# Substitutions in a nanobody against an HTH GntR-type protein

The target was an HTH GntR-type domain-containing protein from Actinomycetes.

Target sequence: MLELILDGVVSPGERLTIDALAKRLRLSPTPVREALVQLERTGLVTREALKGYRVAPPLDRQQIEELFDARLVLETSAAERASAHTLELMDPLVRAEDQHAILGDRVIRAAAVGDVPVAVFREYFDADWAFHRVIFENCGNRFLLDLSESLSAHVHRMRQAVLRNHNDVAEALVEHGRIVSAFRSGVPGAATEAMRAHVLNVRSRAVDDASGDSGHDSGGEPVVAGSSL

Starting nanobody, numbered sequentially along the chain: QVQLVESGGGLVQAGGSLRLSCAASGFPFEVKNMYWYRQAPGKEREWVAAITTGIPRAEYADSVKGRFTISRDNAKNTVYLQMNSLKPEDTAVYYCYVYNKNSYWGQGTQVTVSA

Predicted complex (target, then binder):
């Protein structure tokens, strides 16, 4: 349900009602209502008068920085704790890295010769976050995992507007590989520092993308999200 | 400076084989996915094969699955395309490609498959 809304069926700032959205999605009102309640709890929509909802606006630069401050705290802590659980961690983490690489490959090869379909980016973003989720699932702390679900929702909200280019994809593939290697090395603190570097690099790319003023870092221009959105 | 140099093209009869090579330099080869594309006369450039860097895995366009094999040698900074059971429709200029902050293409190598 969340992915259907994030799949570009609705736009930031758009007003929604349960009945109108159910008609657009060809669903009964009950699952749509349940999805909107979940989205309200995460901040992706806000309730308005007369039983309407509004899609949250795109994150501004300050909100993006605050999101990455939270990511930095939670994700480095999760990585540090997950280092004590490498027997349980490594197989699912390597599988998530592989899926991220497969879907990242599809973005890059499509971008080399044309526009990237929105569905291809959406699948890629899901695989990108799934890699991070494996670390939270294996950090030995249920409450860190629970907090990561709220974090995930805001990361998806951010990606509706920024980091929709194949340069970010190419860099993220390299950075996830470094995290896997750090966990595999068994060196104390290595996974924590690899995650810190990754989150800071993504933050820098996101802030530059949102600003537009740092254009000399975009030697290749961002791929404009497709006409199908 | 990123450089990609393809070699190994030529004229071959249908059913034959060729092995293409792409020598790469000027970027951290071992951490980049590598790609082969091709462009037939009058057609748009199309993706042929990819090889990833994580768990190394090969992906192929449907038109070449089972006939072509991509591989890489990180010690030599080289990616290969083994092309077996060649068909006249495989006739094209074959390009090596990498994305490293920008798109980089090799000069291409001509493959001609005669009936």
């Amino acid at each position: 349900m969340l992915e259907l809304i994030l799949d570009g069926v609705v736009s930031p700032g758009e007003r929604l009602t349960i009945d109108a959205l159910a008609k657009r999605l060809r669903l009964s009102p009950t699952p749509v209502r349940e999805a909107l309640v979940q989205l309200e709890r995460t901040g992706l929509v806000t309730r308005e008068a007369l039983k309407g909802y509004r899609v949250a606006p795109p994150l501004d630069r300050q909100q993006i920085e605050e999101l990455f401050d939270a990511r930095l705290v939670l994700e480095t802590s999760a990585a540090e704790r997950a280092s004590a659980h490498t027997l349980e961690l490594m197989d699912p983490l390597v599988r998530a890295e592989d899926q991220h690489a497969i879907l990242g490959d599809r973005v890059i090869r499509a971008a080399a010769v044309g526009d990237v379909p929105v569905a291809v980016f959406r699948e890629y973003f899901d695989a990108d976050w799934a890699f991070h989720r494996v670390i939270f699932e294996n950090c030995g702390n249920r409450f860190l995992l629970d907090l990561s679900e709220s974090l995930s929702a805001h990361v998806h909200r951010m990606r509706q507007a920024v980091l929709r280019n194949h340069n970010d994809v190419a860099e993220a593939l390299v950075e996830h590989g470094r995290i896997v290697s750090a966990f595999r090395s068994g060196v104390p603190g290595a996974a924590t520092e690899a995650m810190r570097a990754h989150v800071l690099n993504v933050r820098s790319r996101a802030v530059d993308d949102a600003s537009g003023d740092s254009g000399h870092d975009s030697g290749g221009e961002p791929v404009v999200a497709g006409s199908s959105l | 400076q990123v450089q990609l140099v393809e070699s190994g093209g030529g004229l071959v009869q249908a059913g034959g084989s060729l092995r293409l090579s792409c020598a790469a330099s000027g970027f951290p080869f071992e951490v980049k996915n590598m790609y082969w594309y091709r462009q037939a006369p009058g057609k748009e450039r199309e993706w042929v094969a990819a090889i990833t860097t994580g768990i190394p895995r090969a992906e192929y366009a449907d038109s070449v699955k089972g006939r072509f094999t991509i591989s890489r040698d990180n010690a030599k900074n080289t990616v290969y395309l083994q092309m077996n059971s060649l068909k006249p429709e495989d006739t094209a200029v074959y390009y090596c490609y990498v994305y490293n902050k920008n798109s980089y293409w090799g000069q291409g190598t001509q493959v001609t498959v005669s009936a």

All structures and binding effects here are model predictions, and experiments might show otherwise.

1. With K32Q+I55H+K101F, the binder may well have bound far less avidly than the starting parent sequence. No reliable pose emerged. Binder Lys32 had grazed target Val174, and binder Lys101 had grazed target Asn167 and Glu171, so losing positive charge near that glutamate possibly mattered.

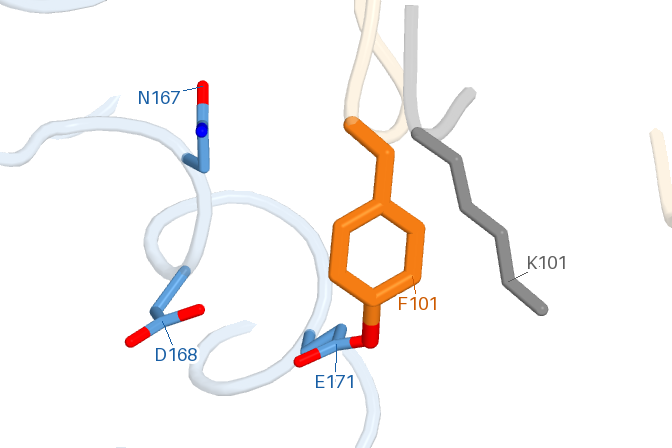
K101F near target Asn167, Asp168 and Glu171, with the old side chain gray, the new one orange and target residues blue. Dashes in these pictures mark polar contacts in a single prediction; a bond that most other predictions lack is treated as absent in the text.

2. As a result of K32N+Y35T+I55Y+Y99F, predicted affinity fell sharply, and the model could not place the binder. Binder Tyr35, in CDR1, had hydrogen-bonded to target Asp105 and packed against Ile108 and Arg109. Threonine was probably too short to do likewise, though the other substitutions may have contributed.

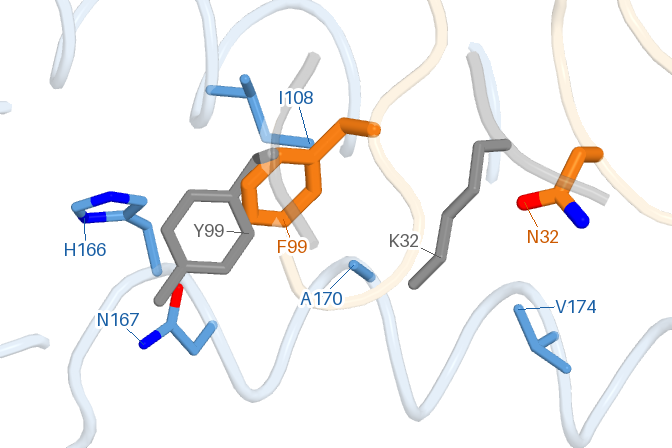
Y99F and K32N with target Ile108, His166, Asn167, Ala170 and Val174.

3. The predicted affinity of T52Y+I55G+N100L+N102G came out behind that of the parent sequence. Binder Tyr52 gained a hydrogen bond to target Asp105, while the other substituted positions still made no lasting contact. The pose shifted, however, and binder Val31 left target Val174, perhaps outweighing the gain.

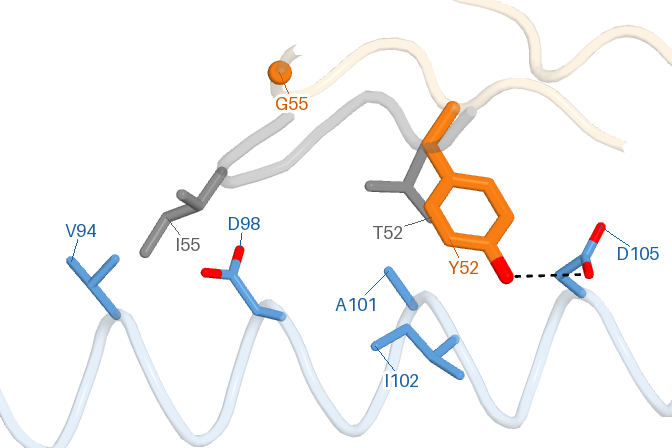
T52Y and I55G with target Asp98, Ala101, Ile102 and Asp105.

4. Adding N33H+Y99L+N102G+S103N was predicted to tighten binding, and this design became the parent sequence. Binder Asn33 had only brushed the target, whereas the larger His33 hydrogen-bonded to the target's Ala101 backbone and packed against Asp105 and Leu173. In CDR3, Leu99 traded contact with target Asn167 for hydrophobic Ile108, while Gly102 and Asn103 made only glancing contacts. In the shifted pose, binder Lys32 formed a salt bridge with target Glu171, which binder Lys101 also engaged. No single substitution could be credited.

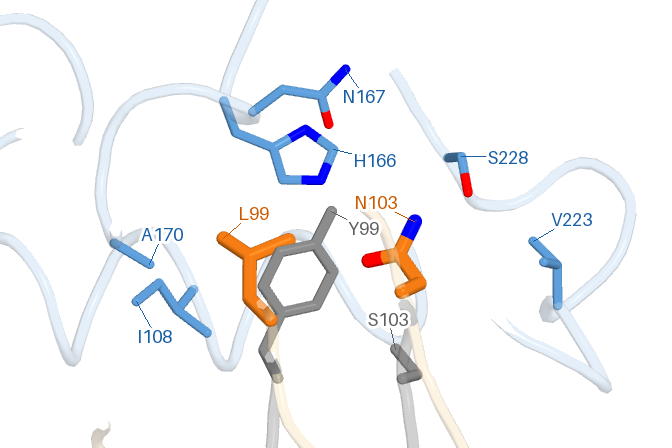
Y99L and S103N with target Ile108, His166, Asn167, Ala170 and Val223.

5. Our calculations indicated that V31D+K32Y+N100L disfavored complex formation. Binder Asp31 gained a salt bridge to target Arg178, but Tyr32, though it packed against target Ala170 and Val174, could not replace the lysine's bridge to Glu171. Leu100 made little contact. The exchange of charge pairs may have been a poor one, and binder Tyr37 also lost its packing against target Arg109.

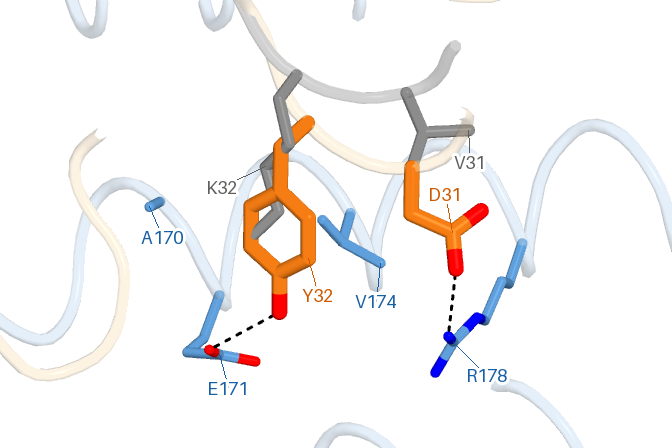
K32Y and V31D with target Ala170, Glu171, Val174 and Arg178.

6. With R57Y+Y97H+N100F+K101R, the binder was expected to bind much less avidly, and it found no dependable pose. The substitutions removed binder Arg57, salt-bridged to target Asp98, and binder Tyr97, which lay against target Ala112. Position 101 stayed positive, so lost charge there could not explain the result.

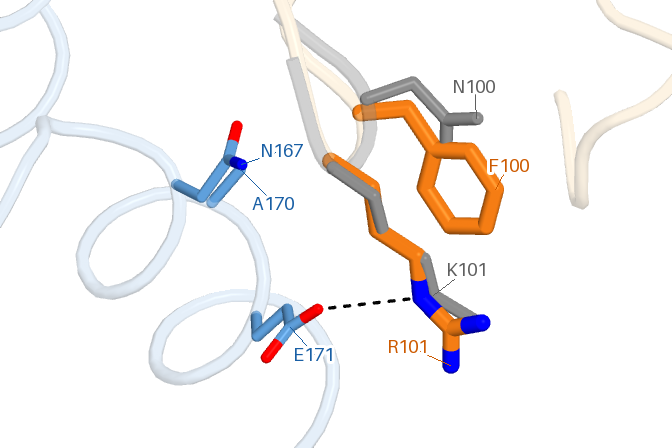
K101R and N100F with target Asn167, Ala170 and Glu171.

7. Y35F+R57H+K101A brought a steep drop in computed affinity. No credible complex formed. Phenylalanine kept the ring of binder Tyr35 but lacked the hydroxyl for bonding to target Asp105. The side chains facing target Asp98 and Glu171 changed too, so the hydroxyl's role remained an inference.

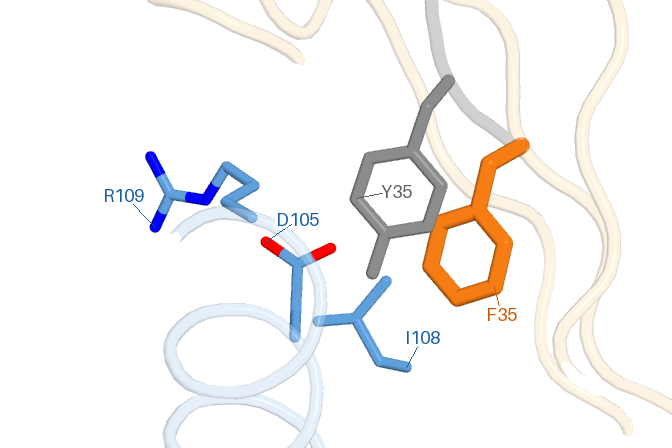
Y35F with target Asp105, Ile108 and Arg109.

8. Set against the parent sequence, Y35W+R57I+L99Y came out far behind in predicted affinity. The pose was again uncertain. Tryptophan may have been too bulky for binder Tyr35's place against target Asp105, Ile108 and Arg109. Tyr99 had been accommodated in the starting binder, though it may have suited the shifted pose less well.

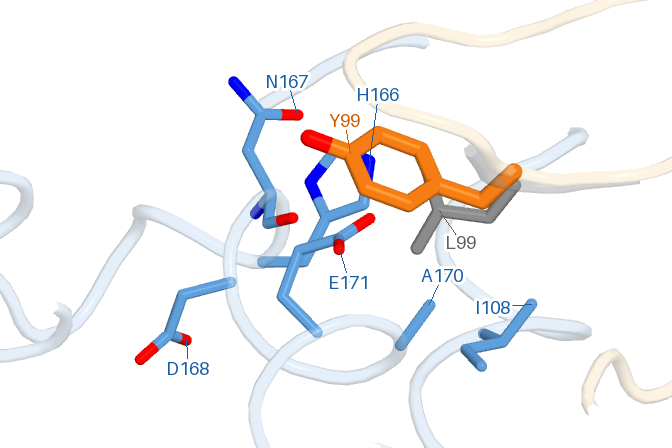
L99Y, laid onto the parent's pose, with target Ile108, His166, Asn167 and Ala170.

9. Adding V31L+Y35L+A50R+N103T made modelled binding much weaker. Binder Arg50 formed a salt bridge with target Asp105, and Thr103 reached target Ala111. However, Leu35 kept only the contact with target Ile108, and Leu31 merely skimmed Val174. As the pose moved, binder Tyr37 lost its hydrogen bond to the target's Arg109 backbone, and binder Glu59 approached the like-charged Asp105. The new bridge apparently could not offset these changes.

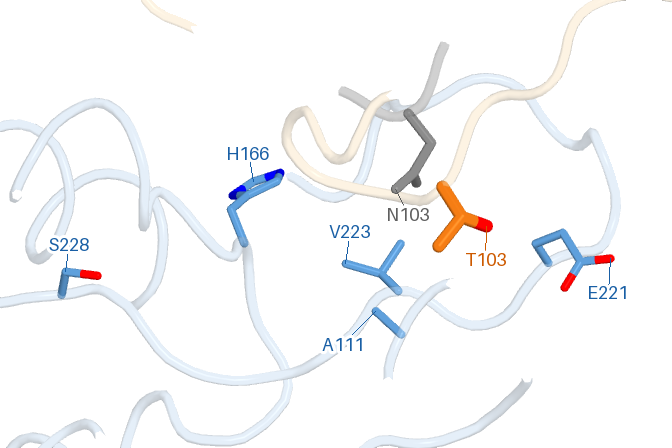
N103T with target Ala111, His166, Glu221 and Val223.

10. The calculations indicated that Y97A+L99V+N103Y worked against complex formation. Binder Tyr103 hydrogen-bonded to the target's Ile108 backbone and packed against Ala111 and Ala112. Meanwhile, Ala97 lost the tyrosine's contact with target Ala112, and Val99 kept Ala170 but lost Ile108 and His166. Shortening these two side chains probably cost more than the new ring supplied.

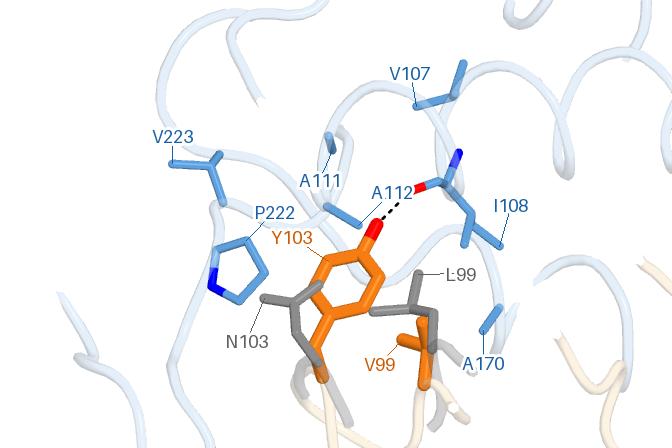
N103Y and L99V with target Ile108, Ala111, Ala112 and Ala170.

11. With H33N+Y35Q+L99R+Y104F, the binder may well have bound far more weakly. The model settled on no clear pose. Both CDR1 rings that had met target Asp105 were gone, and binder Arg99 put a long, charged side chain where leucine had fitted against target Ile108 and Ala170. Binder Tyr104 had made no stable contact.

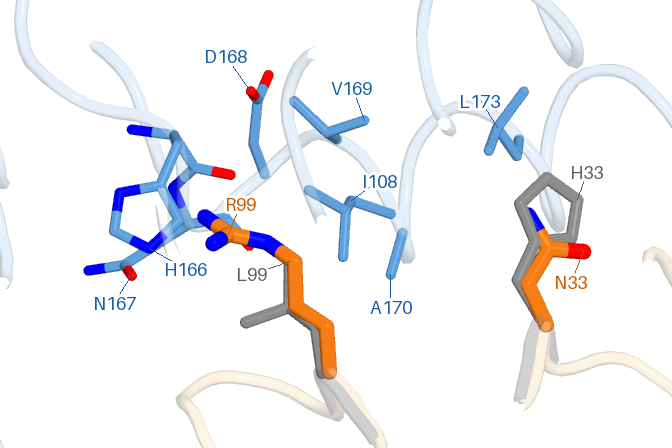
L99R and H33N, laid onto the parent's pose, with target Ile108, His166, Ala170 and Leu173.

12. As a result of R57V+L99N+N103D, predicted affinity increased, and this design became the parent sequence. Binder Asn99 gave up leucine's packing against target Ile108 and His166 but hydrogen-bonded to Asn167. Asp103 turned a glancing contact with target His166 into a hydrogen bond, so short polar side chains seemed to suit this patch. Val57 lost arginine's contacts with target Asp98 and Ile102, showing that they were dispensable here. As the pose shifted, binder Glu59 formed a salt bridge with target Arg109, and binder Tyr97 took up the packing against Ile108.

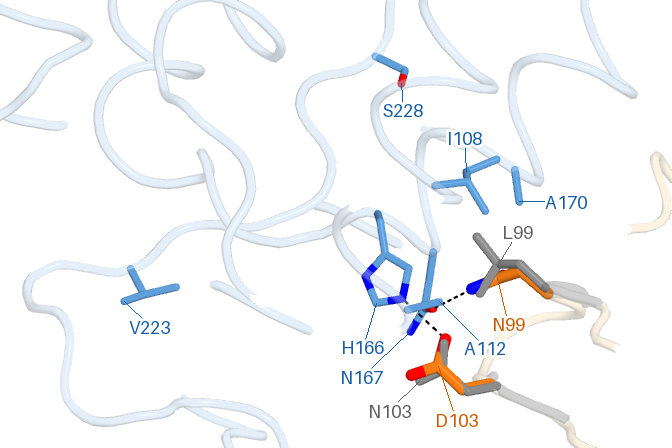
L99N and N103D with target Ile108, His166, Asn167 and Ala170.

13. The computed affinity of V31I+H33Y+Y35G+Y97L fell far behind that of the new parent sequence. No trustworthy pose remained. Glycine removed the entire side chain of binder Tyr35, and leucine replaced the Tyr97 ring, so much of the packing around target Ile108 was probably lost.

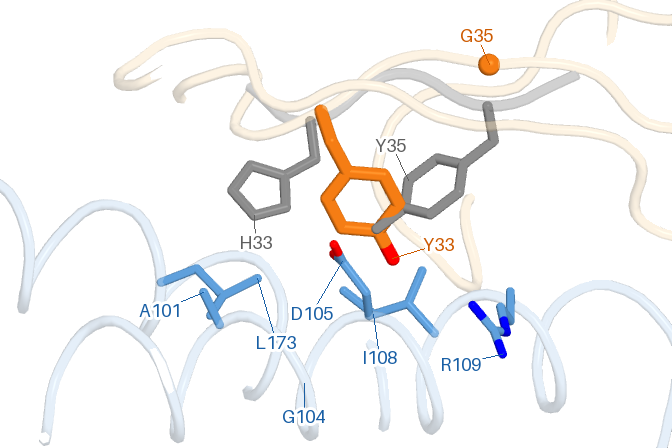
H33Y and Y35G, laid onto the parent's pose, with target Ala101, Asp105, Ile108, Arg109 and Leu173.

14. Adding V31M+H33Y+K101L+G102Q was expected to weaken binding greatly, and the binder could not be placed reliably. Binder His33 had sat against target Ala101 and Leu173 while hydrogen-bonding to Asp105, a space tyrosine may have overfilled. Leu101 also removed a positive charge beside target Glu171.

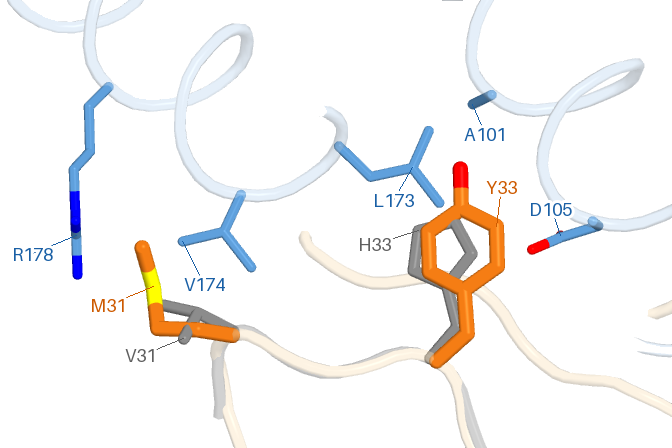
H33Y and V31M, laid onto the parent's pose, with target Ala101, Asp105, Leu173 and Val174.

Design 12 was the best overall, with a confidently modelled interface and much stronger predicted binding than the start. It carried N33H+R57V+Y99N+N102G+S103D.

Final sequence: QVQLVESGGGLVQAGGSLRLSCAASGFPFEVKHMYWYRQAPGKEREWVAAITTGIPVAEYADSVKGRFTISRDNAKNTVYLQMNSLKPEDTAVYYCYVNNKGDYWGQGTQVTVSA

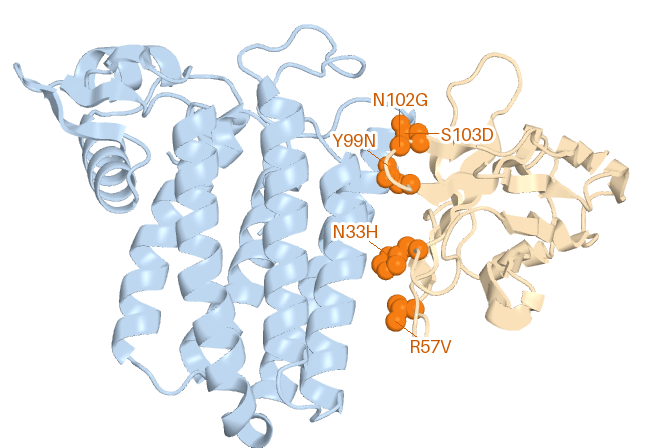
The final complex, with the target pale blue, the binder pale orange and side chains that differ from the start as orange spheres.

The predictions favored a binder that met the target's helices with both rings and polar partners. Binder His33 and Tyr35 hydrogen-bonded to target Asp105, while Tyr97 and framework Tyr37, Arg45, Trp47 and Trp105 together covered target Ile108, Arg109, Ala112 and Val113. Binder Glu59 paired with target Arg109. Around target Glu171 and Val174, the predictions favored binder Lys32 and Lys101 and the compact Val31. Target Asn167 and His166 were best matched by short hydrogen-bonding side chains, binder Asn99 and Asp103.

The predictions argued against replacing binder Tyr35 or Lys101, since every design that did so fared far worse, and against changing Val31, Lys32, His33 or Tyr97. Because substitutions always came in groups, these preferences remained inferences. A new hydrogen bond or salt bridge was often not enough when established packing was lost with it.